Designing a minibinder against a nucleotidyltransferase family protein

The binder covered an exposed strand of its target, a nucleotidyltransferase family protein from Alphaproteobacteria, along with nearby loops and a largely nonpolar patch. Nothing here was measured: the structures and the outcomes were all computed.

Target sequence: MKQTLDVINQMEADGVIGRYAIAGAVAAYNYIAPAVTSDLDILVSFDQPAGSQKTALISLEPVYSYLKSKGYDQHRKEGVVIGGWPVQFLPVANPLDVEALAQAEDVEIEVNRGQVPVKTRVLRPEHLVANALRVGRPQDLIRIAQFLQEDAVDIPTLCALLDRHDLKDSWLMFCRRTGITNPCGLDRTS

Starting binder, 63 residues: MNYPYSIPFRIKRKNGSILFVYIFGNSFEDVLEAMKEVREIYGLTDEEFEEMIERFREFEKEN

Here is the predicted structure of the unmutated complex.
């Protein structure tokens, strides 16, 4: 993981990508009991996407050209292998992503003796839950349940975030589908 | 930017390069229109564009 994060941090420092934070399963395992995972997802800002009011376009060519110039040209699924990890660069696409990246937690990753610790950012539990809810794949929904079971989420913060980003209906459906008592209650504000 | 749809495309060009783009849109119809614009901007062949269409349909079926 050190080599992987060193490369990504250098990409941020060189301006190839904007601000980033670790998302997905790897980020979740900063807060809940880990399971086997092989992919590293990072949420990444880009300064000026091209497009219209109806659409936008972000080219990842500068990212992959940079990585290829450093010898990283092996692809696995939709990621580039860096230091043994398939890394997926996920562009900020909506106000939830903007908030998540802005509020991401700074962390230091401990390394072997004689190595400098690696600094990075990890999305907060509440944003990881909200993102998992929006994506809605079975594995993502299982991770939401794990966050709740382990008390790894600040419930008031989550409930306010779900309301702010219009996710209360999706949250209610998740609770009904999984049989989890809705920790945000049944009352909808209007 | 506030787009409910985000579709990654990874298209191998005939010249050996790879086109990596995310297209964001308010609907699948909007994304499809933007794909036609990408076709014109990058000069995609019919085969390259058909690969884009296949990826689009896979994503559409998952949603």

The binder's second strand and the following loop paired with the target, backbone to backbone: binder F20, Y22, F24 and N26 hydrogen-bonded to target L60, I58, A56 and K54, respectively. The binder's first helix rested against target K54, T55 and L57, while its N-terminal loop reached target A93 and P95.

1. For binding to the target, Y22->I/D30->W was predicted to be highly detrimental. Binder Y22 had lain against target L60 and P91 and hydrogen-bonded to the target's F89 backbone, while D30, in the binder's first helix, had met target K54. The mutant could not be placed reliably. Isoleucine lacks tyrosine's reach and hydroxyl, a plausible cost, although the bulky tryptophan may also have contributed.

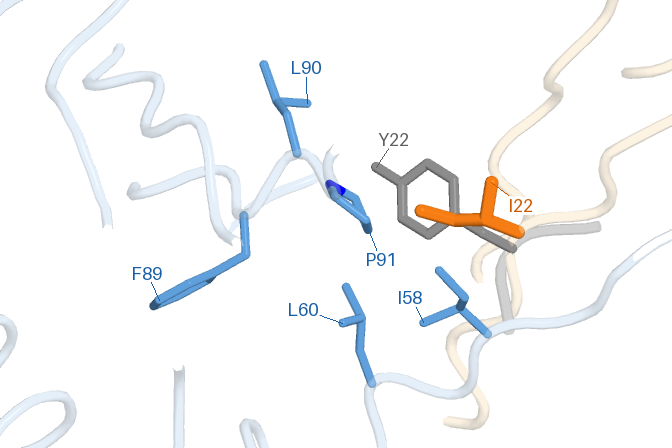
Y22->I near target I58, L60, F89 and P91, with the old side chain gray, the new one orange and target residues blue. Throughout, dashed lines are the polar contacts of just the one model drawn; only those that persist from model to model count as bonds in the text.

2. Put simply, N2->L/Y3->H was predicted to make the binder stick far less tightly. In the binder's N-terminal loop, N2 had touched target P95, and Y3 had covered target K54, T55 and A56 while hydrogen-bonding to the target backbone at S52 and T55. No trustworthy arrangement emerged, and either edit could have loosened this loop.

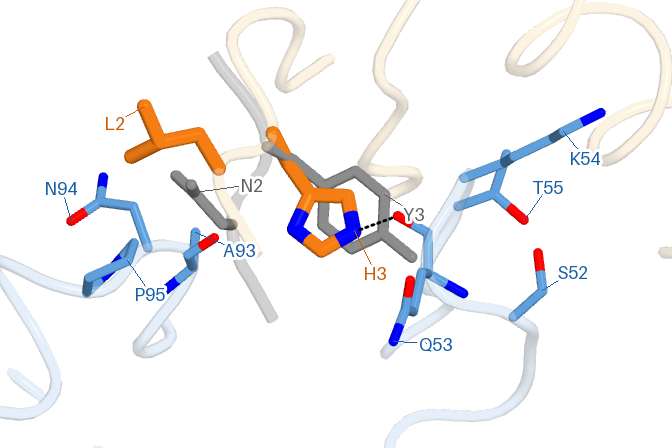
N2->L/Y3->H near target S52, K54, T55 and P95.

3. The predicted change in binding for M1->N/F24->W/G25->Y was a large decrease. Binder M1 had contacted target P49 and A93, binder F24 had sat among target A56, I58, P91 and A93, and binder G25 had only grazed the target. Enlarging adjacent strand residues may have crowded the backbone pairing, but the mutant's position was too uncertain to tell.

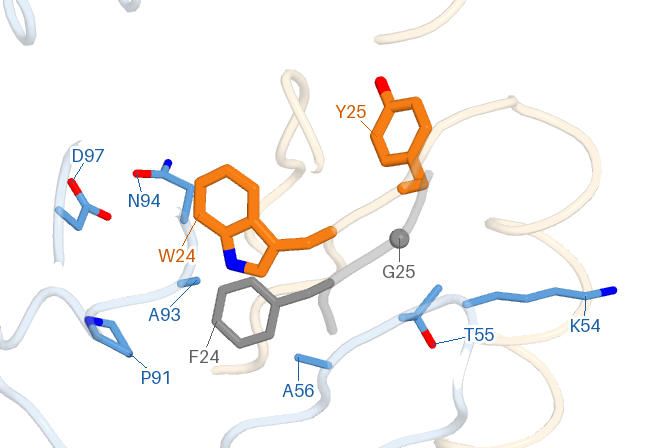
F24->W/G25->Y near target K54, T55, A56, P91 and A93.

4. Y3->K/R10->N had a computed effect that was very unfavorable for binding. R10, on the binder's first strand, had only brushed target H75, whereas binder Y3 had rested its ring along target K54 to A56. Without a dependable model, one could only infer that a flexible, positive side chain was a poor substitute beside the target's own lysine.

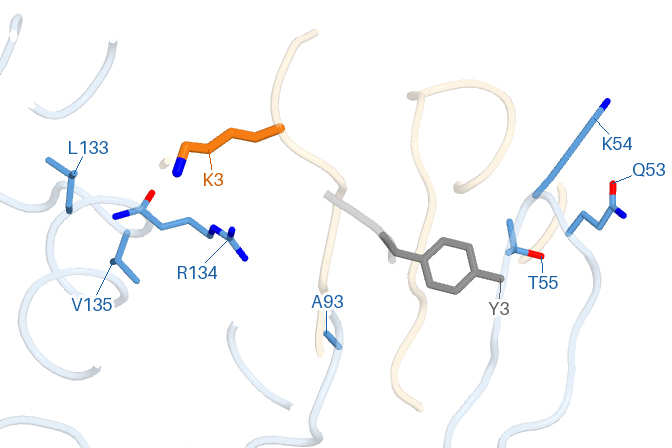
Y3->K, laid onto the earlier design's pose, near target Q53, K54, T55 and A93.

5. For binding, Y3->Q/F20->S was expected to be strongly detrimental. Besides the loop tyrosine, it removed the binder's F20 ring, which had touched target L60, Y64 and H75. The new contacts could not be established, but two smaller polar side chains would probably have buried much less nonpolar surface.

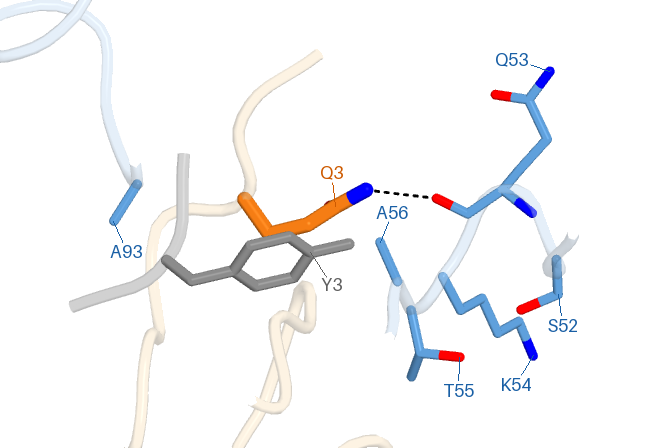
Y3->Q near target S52, K54, T55, A56 and A93.

6. In plain terms, N26->Q/D30->T/V38->A loosened the binder's predicted hold. Binder N26 and D30 had both engaged target K54, and V38, in the binder's first helix, had leaned on target L57. Alanine may have been too short to reach that leucine, though no reliable complex was obtained and the edits were not separated.

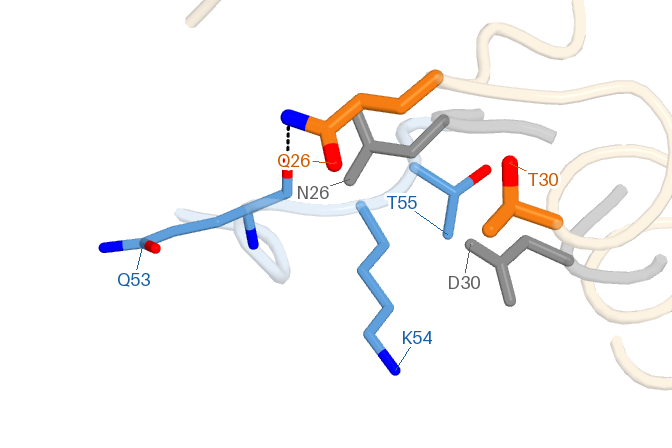
N26->Q/D30->T near target Q53, K54 and T55.

7. The modelled change in binding for Y3->F/F24->H was essentially none. Binder F3 lost the tyrosine's hydrogen bonds to target S52 and T55 but still covered target K54 to A56, suggesting that the ring mattered more than its hydroxyl. Binder H24 kept the backbone bond to target A56 and gave up contact with target P91. The starting binder remained the best design so far.

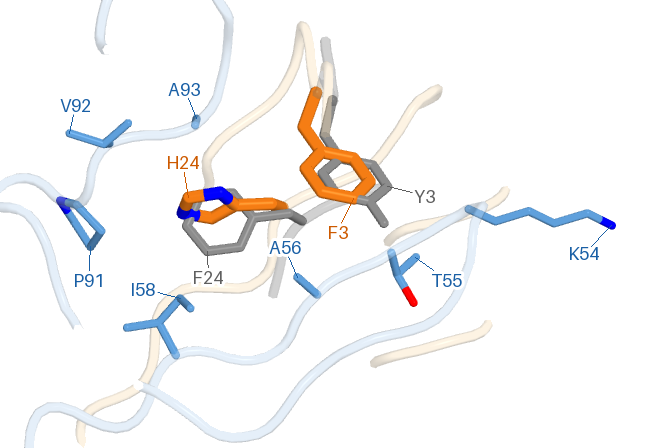
Y3->F/F24->H near target K54, A56, I58, P91 and A93.

8. F24->L/A34->M had a predicted effect that was very favorable for binding. Binder L24 retained target A56, I58 and A93 but not P91, and M34 in the binder's helix touched target T55, as alanine had. Elsewhere, binder M1 gained target V92, and binder F20 gained target E78. Leucine may have fitted the nonpolar patch more easily, or methionine may have filled space beside the target strand. Both edits were carried forward.

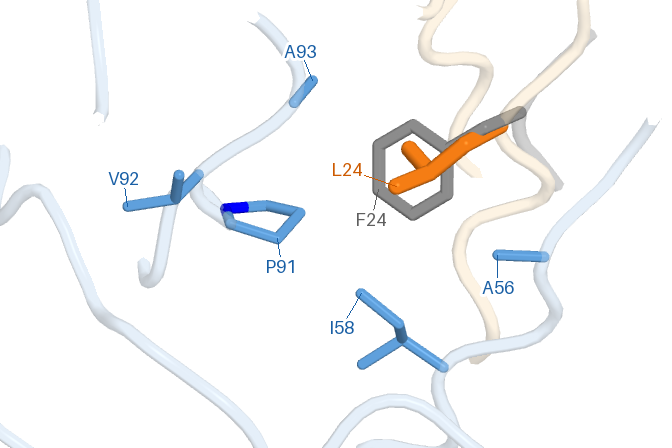
F24->L near target A56, I58, P91 and A93.

9. For binding, R10->E/L24->Y was predicted to be severely detrimental relative to the new best design so far. Binder position 10 exchanged target H75 for K77. Binder Y24 kept leucine's partners and binder M34 gained target L57, but binder M1 lost target V92 and A93, and binder Y3 lost its backbone bond to target A93. The larger side chain at position 24 may have displaced the N-terminal loop.

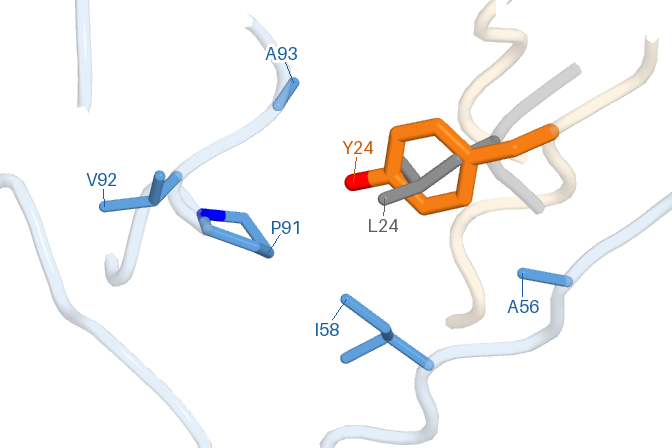
L24->Y near target A56, I58, V92 and A93.

10. Put simply, M1->P/I41->M was expected to leave the binder sticking about as before. Binder M1 had contacted target Q48, V92 and A93, whereas proline only skimmed target A93 to P95. In the binder's helix, M41 reached target L57, where isoleucine had made no lasting contact. The loss and gain may have cancelled, or both may have been minor. The mutant was not kept.

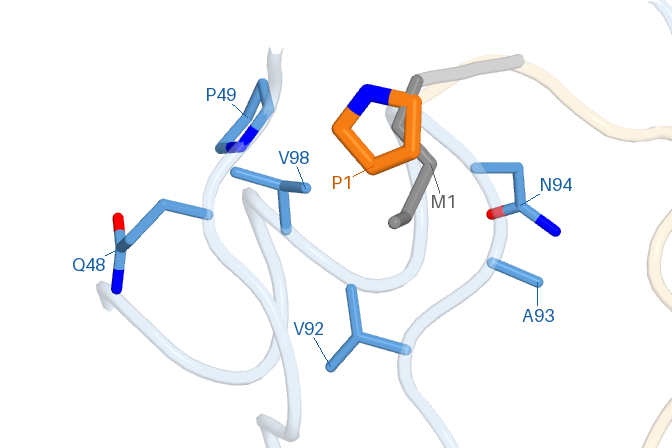
M1->P near target Q48, V92, A93 and N94.

11. The computed change in binding for R10->E/N26->I/I41->M was an increase. Binder E10 hydrogen-bonded to target H75, which arginine had merely rested against. Binder I26 preserved the backbone bond and packing with target K54, binder M41 again reached target L57, and binder Y22 gained packing with target F89. Both E10 and M41 had appeared in mutants that brought no improvement, so no single edit could take the credit. All three entered the best design so far.

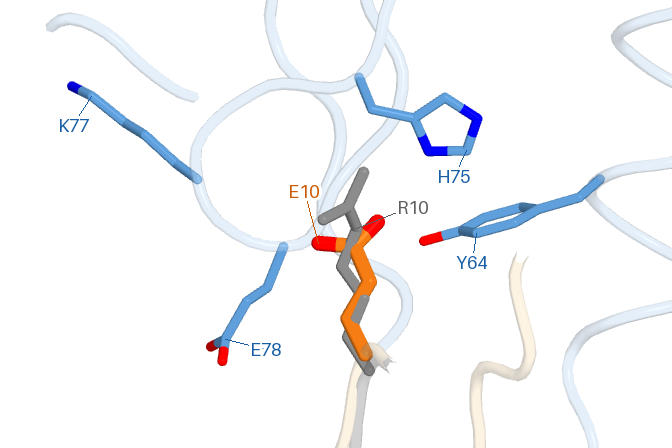
R10->E near target Y64, H75, K77 and E78.

12. S6->V/D30->Y had a modelled effect that was favorable for binding. On the binder's first strand, V6 settled against target P91, which serine had hardly reached. Binder Y30 met target K54 as aspartate had, perhaps offering a broader face to the lysine's hydrocarbon stem. Binder L24 added a backbone hydrogen bond to target T55 and binder M34 gained target A56, although binder Y22 lost target L60. Both edits were kept.

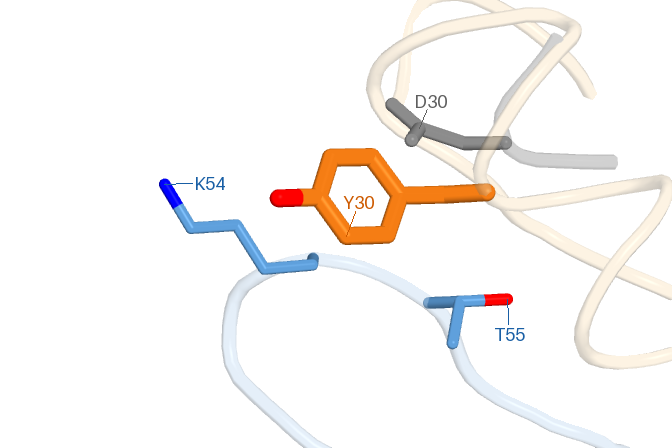
D30->Y near target K54 and T55.

13. For binding to the target, I18->K/Y42->F was predicted to be detrimental. I18, on the binder's second strand, had lain against target H75, while lysine only brushed target E61. Binder position 42 lost its faint contact with target S59. Binder Y22 regained target L60, but the lost nonpolar cover for the histidine may have counted for more.

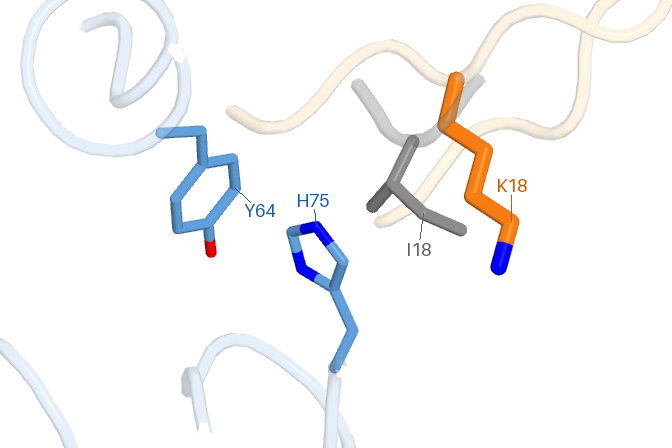
I18->K near target Y64 and H75.

14. In short, F20->Q/Y30->T was computed to make the binder stick less tightly. Binder Q20 kept its contacts with target L60 and Y64 and even hydrogen-bonded to the latter, but lost target E78. Binder T30 still touched target K54, and binder Y22 recovered target L60. The new hydrogen bond apparently did not repay the removal of two aromatic surfaces.

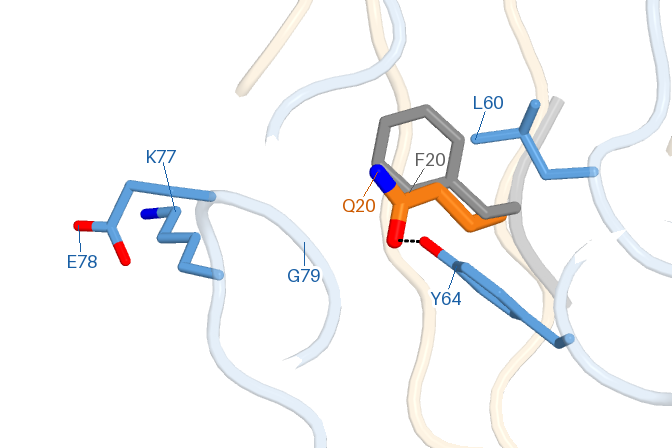
F20->Q near target L60, Y64 and E78.

15. The predicted change in binding for N2->L/I18->V was a steep decrease. Binder L2 only grazed target A93 and P95, where asparagine had sat against the proline, and the shorter binder V18 no longer held target H75. Weakened packing at opposite ends of the interface was a plausible cause, though each edit's share was unknown.

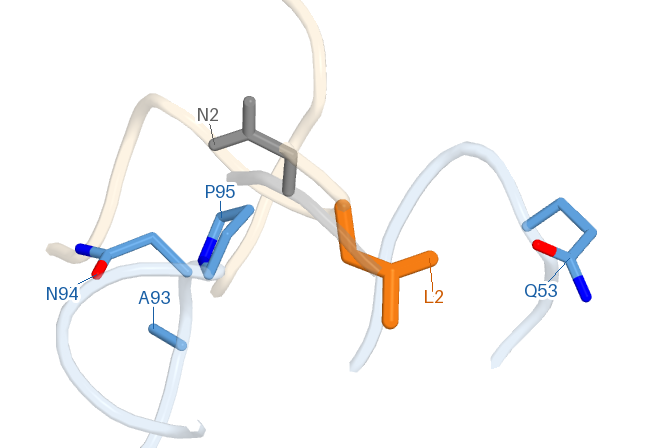
N2->L near target A93, N94 and P95.

The best design overall was mutant 12, predicted to bind far better than the start. It carried S6->V/R10->E/F24->L/N26->I/D30->Y/A34->M/I41->M.

Final sequence: MNYPYVIPFEIKRKNGSILFVYILGISFEYVLEMMKEVREMYGLTDEEFEEMIERFREFEKEN

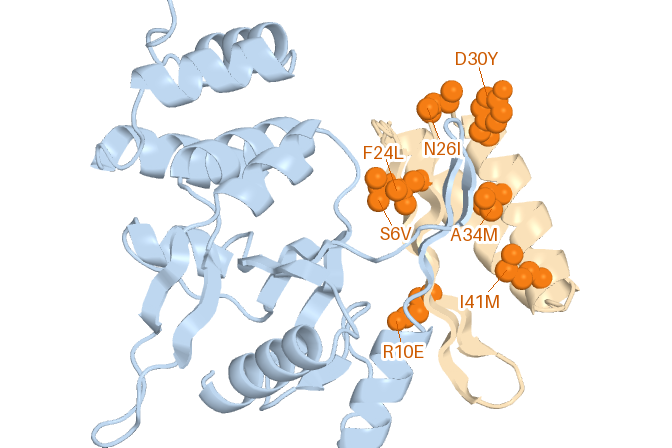
The final complex, with the target pale blue, the binder pale orange and side chains that differ from the start as orange spheres.

For this target, the predictions favored a binder whose backbone at positions 20, 22, 24 and 26 paired with target K54 to L60, with largely nonpolar side chains around that seam. Along the binder's strand, they favored isoleucine at 18 for target H75, phenylalanine at 20 for target L60 and Y64, tyrosine at 22 for target F89 and P91, and leucine at 24 for target I58 and A93. The binder's N-terminal loop fared best with N2 and a six-membered aromatic ring at position 3.

The favored helix laid binder Y30 on target K54, with binder I26 alongside, and gathered binder M34, V38 and M41 around target L57. Binder V6 covered target P91. Binder E10 ended up against target E78, so its earlier hydrogen bond was no firm requirement.

The predictions disfavored tryptophan or tyrosine at binder position 24, loss of the rings at 3, 20 and 22, leucine at 2, threonine at 30, and a shorter or charged residue at 18. Because every mutant combined edits, each of these preferences remained an inference.